The surface this binder covers on its target, an M67 family peptidase from an Acidobacteriota bacterium, is built around a helix that mixes hydrophobic and charged side chains, flanked by loops bearing aromatic rings. The binder is a 64-residue minibinder with three helices. All structures here come from a model, and every effect on binding is estimated from those structures rather than measured.

Target sequence: MARIWCPVFWALSTFGIGNIMSYSSVESVKITRGVIAEILQHARQCAPNECCGLLVGRGEIIERVYRLSNIAEDPRRRYFADPRELFQYQKRMRARREKLLGIYHSHPQSAAVPSPTDIEQAFYPEAVYVIVSLGPRPQVRAYRIVGGEAKEMVYEIVDDAPPRCAGPSTELAK

Starting binder sequence: MSEKERRLRELLRKYFEQGGAGGLIEELRELFSQEEIDELDDDPRFVEIYKEVREEYRRKLRLR

At the outset, the binder's first helix lies against the target's Phe80 and Pro83, its second against Phe87 and Gln90, and its third against Arg84. Each variant adds mutations to the running best, initially the starting design, and is compared with it.

What happens when E26Q, R54W and R58H are made together?

Result: Predicted affinity is far lower, and the model cannot place the variant with confidence. In the starting binder, Glu26 hydrogen-bonds to the target's Tyr124, while Arg54 and Arg58 in the third helix meet the target's Ile71 and Glu73. Histidine is a poor substitute in the salt bridge to Glu73, but any of the mutations could contribute.

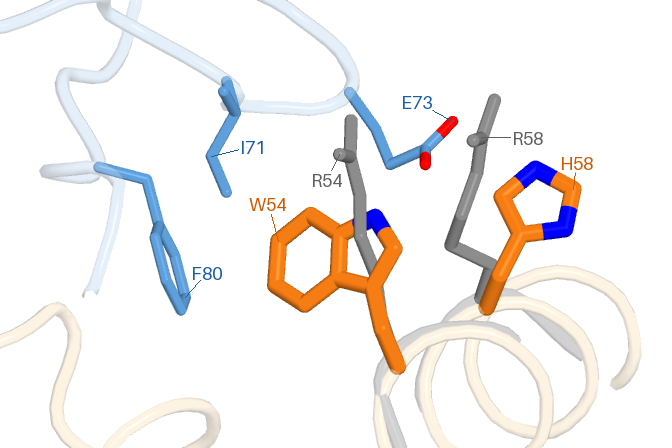
R54W and R58H, overlaid on the earlier pose near Ile71, Glu73 and Phe80, with old side chains gray, new ones orange and target residues blue. These views use one predicted model apiece and draw its polar contacts as dashes; a bond that most other predictions lack is treated as absent in the text.

How does Q18E, at the end of the first helix, fare?

Result: It is predicted to be deleterious. The binder's Gln18 only grazes the target's Gln121 and Phe123, whereas Glu18 hydrogen-bonds to Gln121 through its backbone. That contact does not explain the loss, though the added negative charge may be unwelcome here.

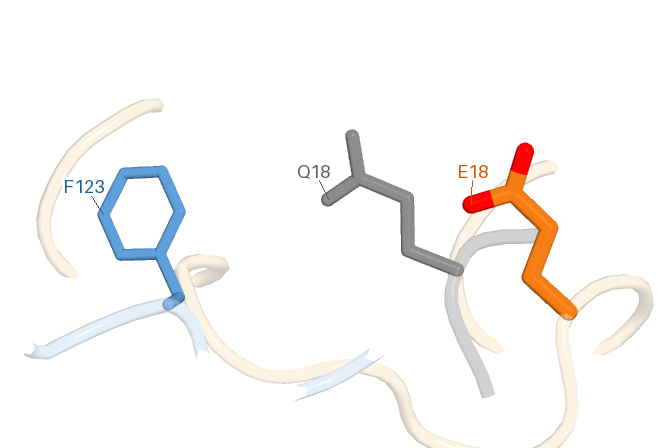
Q18E beside the target's Phe123.

What about Y15V and F16V in the first helix, with R29W in the second?

Result: The combination is predicted to destabilize the complex, and its pose is uncertain. The binder's Tyr15 and Phe16 both rest on the target's Phe80, and Tyr15 also meets Pro83 and hydrogen-bonds to the backbone of Ala81. Valines probably cannot replace that reach, although tryptophan at position 29, where arginine just brushes the target's Gln90, may also matter.

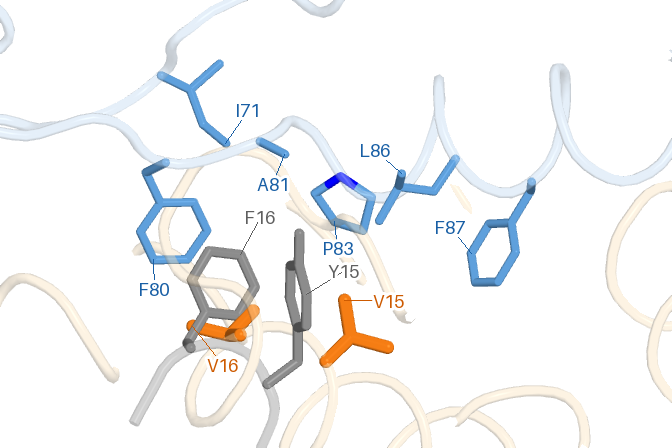
Y15V and F16V, overlaid on the earlier pose near the target's Phe80, Ala81 and Pro83.

How does the binder respond to E26D, D38E and E39V?

Result: Predicted affinity drops sharply, with no reliable pose. Shortening the binder's Glu26 could break its hydrogen bond to the target's Tyr124. Lengthening Asp38 alters a residue that meets the target's Gln90, Lys91 and Arg94, while the binder's Glu39 has no lasting contact. These effects cannot be separated here.

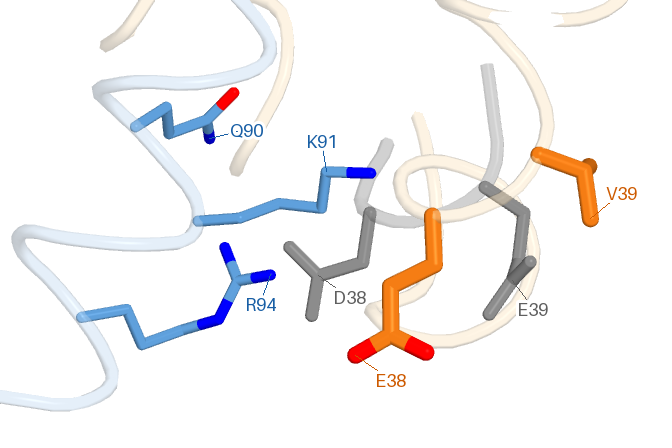
D38E and E39V near the target's Gln90, Lys91 and Arg94.

What do Q34D and D41F do in the loop after the second helix?

Result: They are predicted to be deleterious, and the variant's placement is unclear. The binder's Gln34 hydrogen-bonds to the target's Gln90, and its Asp41 forms a salt bridge with Arg84 and a hydrogen bond with Gln88. Phenylalanine can make neither of Asp41's bonds, which may account for part of the loss.

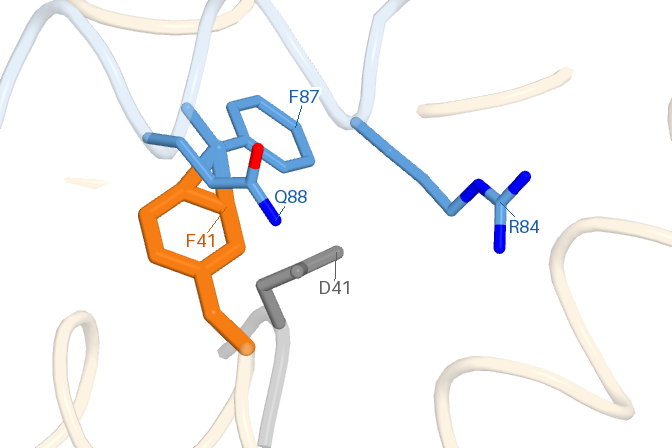
D41F near the target's Arg84, Phe87 and Gln88.

What follows from the smaller side chains of Q18S and R54A?

Result: The pair is predicted to destabilize the complex strongly, leaving no trustworthy pose. The binder's Gln18 has only glancing contacts, and its Arg54 lies against the target's Ile71. Both mutations remove surface, but these modest contacts do not readily explain so large an effect.

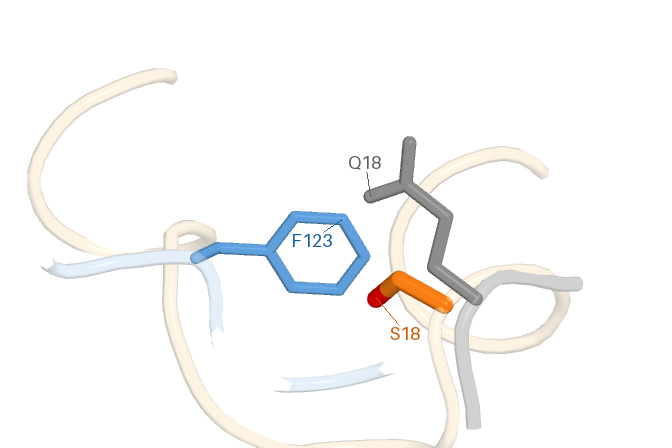
Q18S, overlaid on the earlier pose beside the target's Phe123.

How is I25Y received in the second helix?

Result: Predicted affinity is lower, and the model settles on no dependable arrangement. The binder's Ile25 sits against the target's Phe87 and Gln90. A long, rigid ring with a polar tip may not fit where the compact isoleucine does.

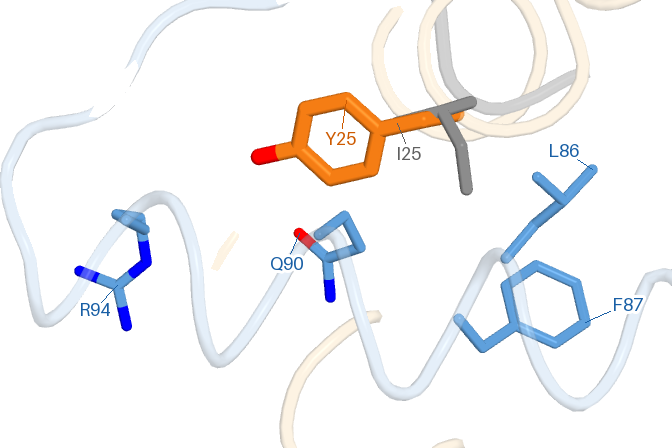
I25Y, overlaid on the earlier pose near the target's Leu86, Phe87 and Gln90.

What does D38E do on its own?

Result: It is predicted to stabilize the complex and becomes the running best. The binder's Asp38 had a hydrogen bond to the target's Gln90 and a salt bridge with Arg94, yet Glu38 merely brushes Lys91.

The whole binder shifts. Its Leu12 and Leu24 now meet the target's Pro83, its Ala21 moves from Gln121 to Leu86, and its Leu24 and Ile25 leave Phe87. The benefit probably comes from this new seating. It also suggests that the earlier loss with D38E involved E26D or E39V.

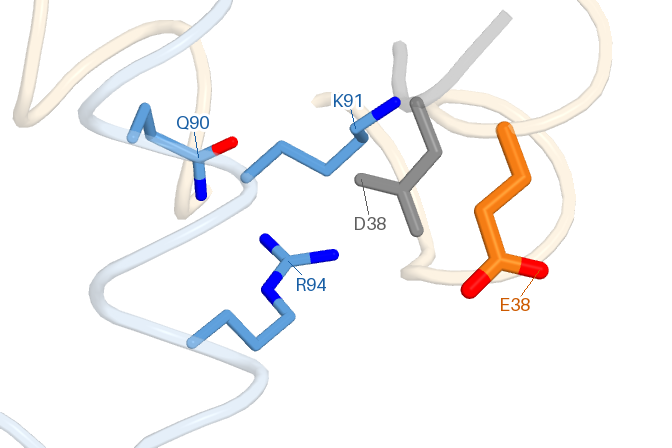
D38E near the target's Gln90, Lys91 and Arg94.

With Glu38 in place, what comes of A21K, G23R and K51D?

Result: Predicted affinity is much higher, and all three mutations join the running best. In the loop after the binder's first helix, Ala21 touched the target's Leu86 and Gly23 skimmed Tyr124. Lys21 now lies along the target's Tyr79, Gln121 and Phe123, hydrogen-bonding to Gln121 and the Tyr79 backbone. Arg23 rests on the target's Phe123 and Tyr124, hydrogen-bonds to the Phe123 backbone and forms a salt bridge with Glu126.

Long basic side chains plausibly suit this patch because their stems cover rings while their tips reach oxygen atoms. The backbones of the binder's Gly20 and Gly22 also gain hydrogen bonds, to the target's Ala81 and Tyr124. The binder's Leu24 regains Phe87, though its Ile25 loses some hydrophobic contacts. Position 51 has no stable contact before or after, but no mutation is tested alone.

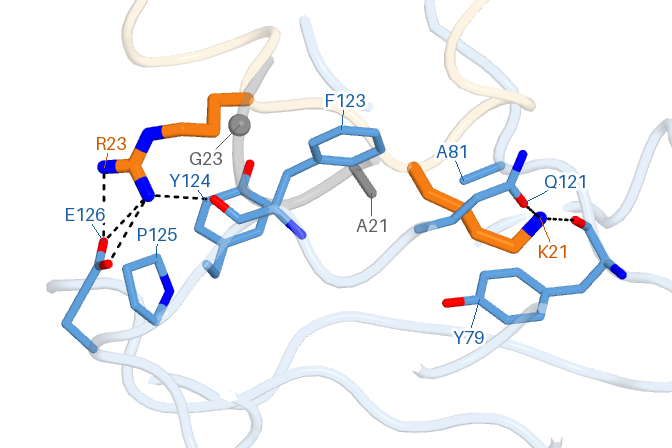
A21K and G23R among the target's Tyr79, Gln121, Phe123, Tyr124 and Glu126.

Next, what is the effect of F16L, L24K and L61I?

Result: They are predicted to be strongly deleterious, and the pose becomes doubtful. The binder's Leu24 nestles against the target's Pro83, Leu86 and Phe87, where burying a lysine's charge would probably be costly. The other mutations alter contacts with the target's Phe80 and Glu73 and may share the blame.

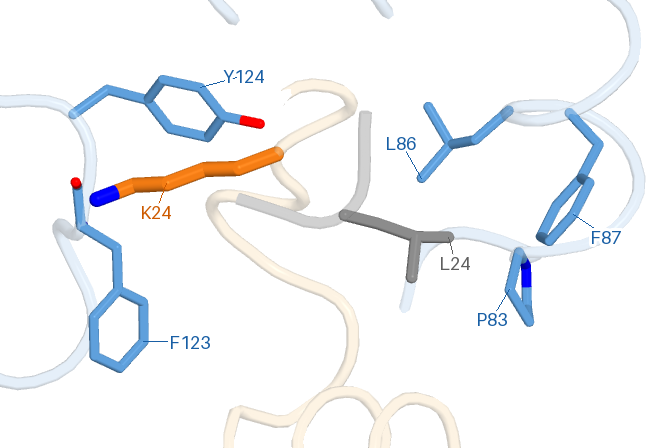
L24K, overlaid on the earlier pose near the target's Pro83, Leu86 and Phe87.

How does E26V play out at the start of the second helix?

Result: It is predicted to be neutral, so the running best keeps Glu26. That glutamate hydrogen-bonds to the target's Tyr124 but also sits near the like charge of Glu126. Valine removes both interactions and hardly touches Tyr124, so the effects may cancel. Elsewhere, the binder's Arg29 gains the target's Gln90 while its Leu24 loses Phe87.

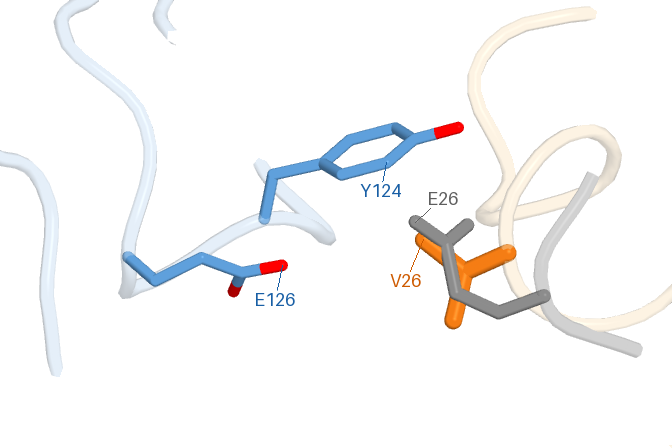
E26V beside the target's Tyr124 and Glu126.

What changes with L28M and Q34E?

Result: Predicted affinity is about the same, and neither mutation is kept. The binder's Met28 preserves leucine's contact with the target's Phe87 and adds Gln90. Its Glu34 trades a hydrogen bond with the target's Arg94 for a salt bridge. Both largely preserve their predecessors' roles, which may explain the even outcome.

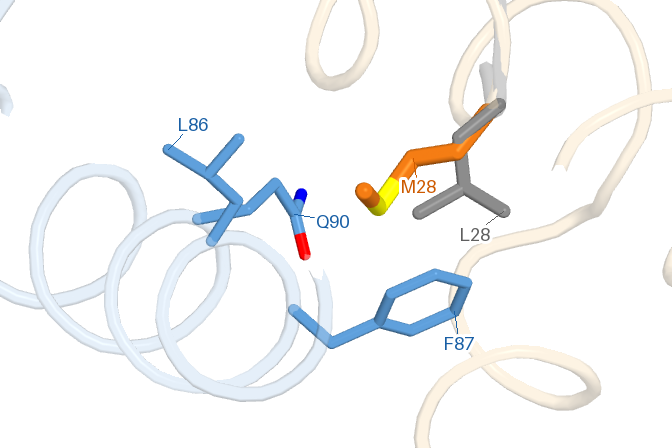
L28M near the target's Leu86, Phe87 and Gln90.

Where do Y15F, R23F and I25A lead?

Result: A large destabilization is predicted, with no convincing pose. The binder's Tyr15 loses the hydroxyl that can bond to the target's Ala81 backbone, and a phenylalanine replacing Arg23 cannot pair with the target's Glu126. Alanine offers less surface than Ile25 to the target's Leu86 and Gln90. Each is a plausible cost.

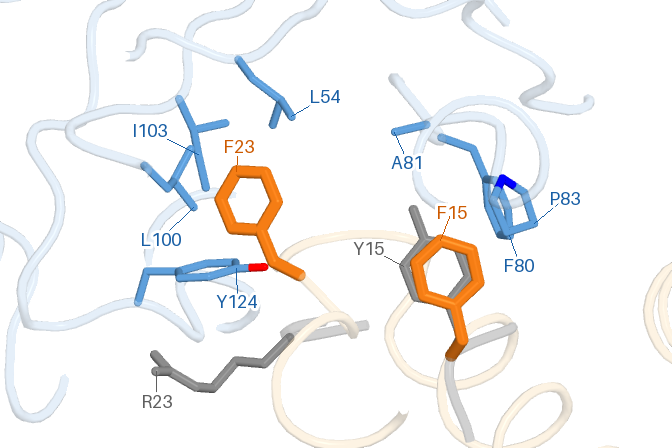
Y15F and R23F, overlaid on the earlier pose near the target's Phe80, Ala81 and Tyr124.

How do L28V, L40H and Y57E work together?

Result: Predicted affinity falls steeply. The binder's Val28 still touches the target's Phe87, but its Leu24 no longer does. Position 40 stays clear of the target, and Glu57 loses tyrosine's faint contact with the target's Phe80. These small changes leave the size of the drop unexplained; poorer packing within the binder is one possibility.

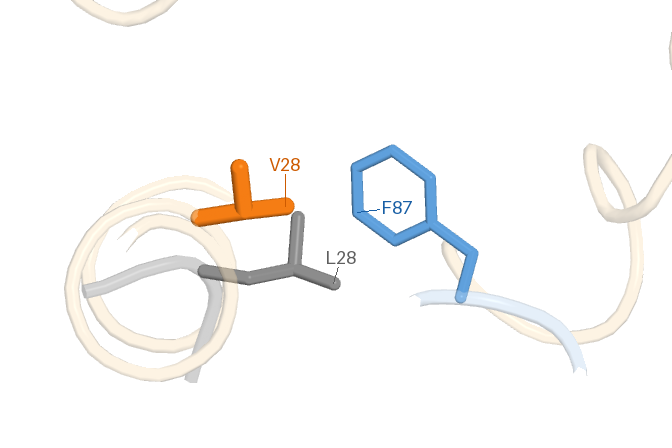
L28V beside the target's Phe87.

What happens with L12F in the first helix?

Result: This mutation is predicted to destabilize the complex. The binder's Leu12 rests on the target's Pro83, whereas Phe12 finds no lasting partner. Contact with the target's Phe87 also passes from the binder's Leu24 to its Ile37, suggesting that the larger ring disturbs the surrounding fit.

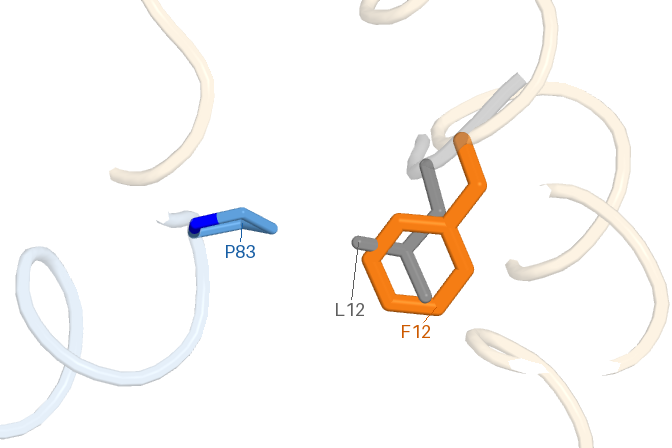
L12F beside the target's Pro83.

And G19F, in the loop after the first helix?

Result: The prediction is neutral, and glycine stays. The binder's Gly19 lightly touches the target's Tyr79, Phe80 and Gln121. Phe19 lies against Gln121, and the binder's Arg29 picks up the target's Gln90. There seems to be room for a ring, but little reward.

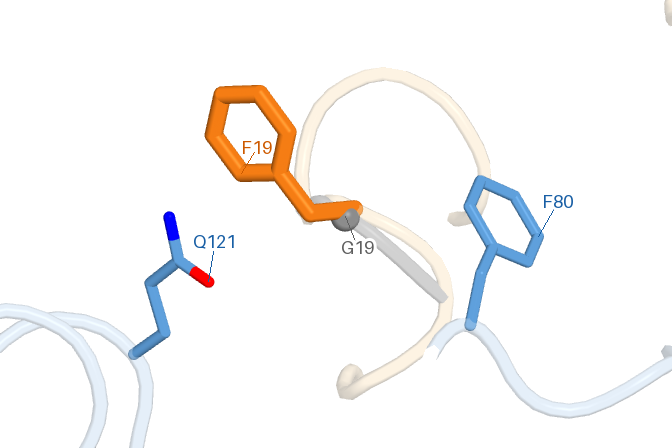
G19F near the target's Phe80 and Gln121.

What do the hydrophobic mutations Q18I and K21F bring?

Result: They are predicted to be highly deleterious. The binder's Ile18 loses glutamine's contact with the target's Phe123, and Phe21 abandons lysine's partners, Tyr79, Gln121 and Phe123, for Leu86 and Phe87. The pose shifts, breaking the hydrogen bonds from the binder's Gly20 and Arg23 to the target's backbone. New contacts, including a salt bridge from the binder's Glu38 to the target's Arg94, apparently cannot compensate.

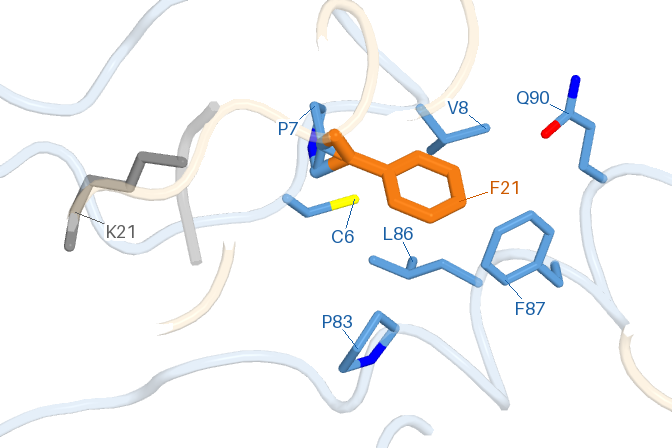
K21F near the target's Pro83, Leu86 and Phe87, with the old binder overlaid on the new pose.

How does G22S affect the same loop?

Result: Predicted affinity is far lower. The binder's Ser22 keeps glycine's backbone hydrogen bond to the target's Tyr124 and adds contact with Ile103, so lost contacts are not the explanation. The loop may need a backbone shape that glycine adopts most easily, or the site may be too tight for a side chain.

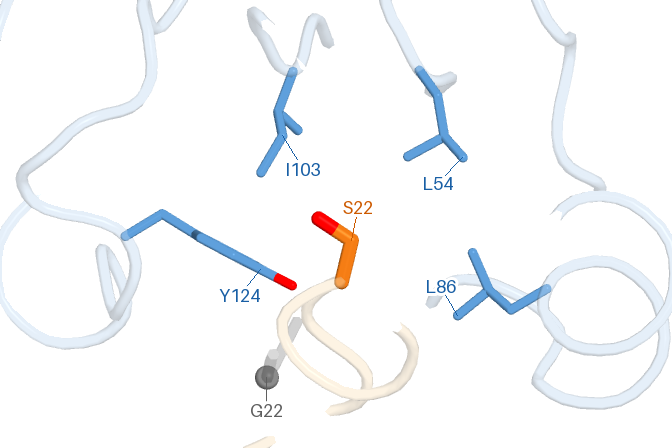
G22S near the target's Ile103 and Tyr124, with the old binder overlaid on the new pose.

What comes of L40E and D43Y, around the start of the third helix?

Result: The pair is predicted to be beneficial and is carried forward. Neither original residue holds a stable contact with the target. The binder's Glu40 now grazes the target's Lys91, while its Tyr43 spreads across Arg84, Phe87 and Gln88.

The binder's Ile25 also gains the target's Leu54, Tyr89 and Met93, and its Glu26 no longer crowds Glu126, though its Leu24 loses Phe87 and its Gln34 loses the hydrogen bond to Arg94. The new ring is a plausible source of the gain, but it is not tested alone.

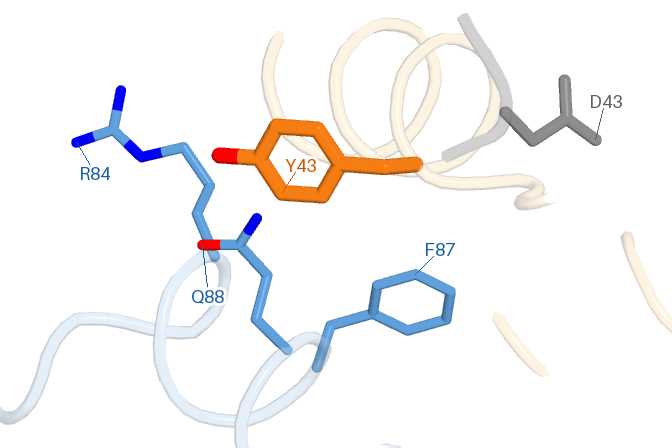
D43Y near the target's Arg84, Phe87 and Gln88, with the old binder overlaid on the new pose.

This variant is the overall best, carrying A21K, G23R, D38E, L40E, D43Y and K51D. Its interface is modelled with confidence, and its predicted affinity is far higher than that of the starting design.

Final binder sequence: MSEKERRLRELLRKYFEQGGKGRLIEELRELFSQEEIEEEDDYPRFVEIYDEVREEYRRKLRLR

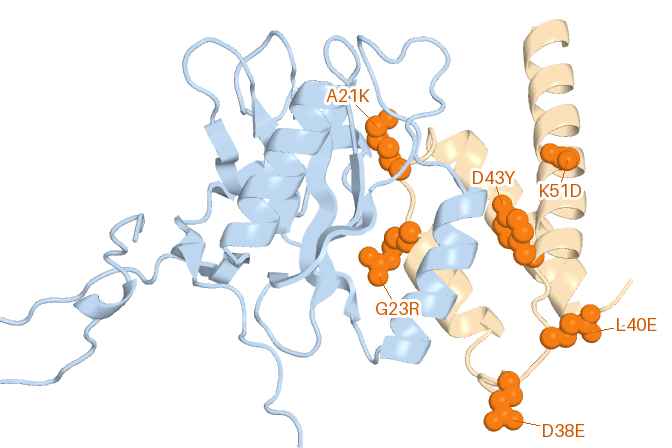
The final complex, with the target pale blue, the binder pale orange and side chains that differ from the start as orange spheres.

For this target, the predictions favor a hydrophobic face laid over Pro83, Leu86 and Phe87. The binder supplies it with aliphatic side chains at positions 12, 24, 25 and 28, and rings at 32, 43, 46 and 50. The binder's Tyr15 and Phe16 cover the target's Phe80, with Tyr15 also bonding to the Ala81 backbone.

Toward the target's Tyr79, Gln121, Phe123, Tyr124 and Glu126, the predictions favor long basic side chains at binder positions 21 and 23, with glycine between them. They also prefer glutamate to aspartate at 38, apparently for the pose it permits.

The clearest things to avoid are serine at binder position 22, aromatic rings at 12 or 25, and glutamate at 18. Charge at 24 and hydrophobic replacements at 21 or 23 also look unfavorable, although that evidence comes from combined mutations. Positions 19 and 26 appear more tolerant, and an added contact alone is no guarantee of higher predicted affinity.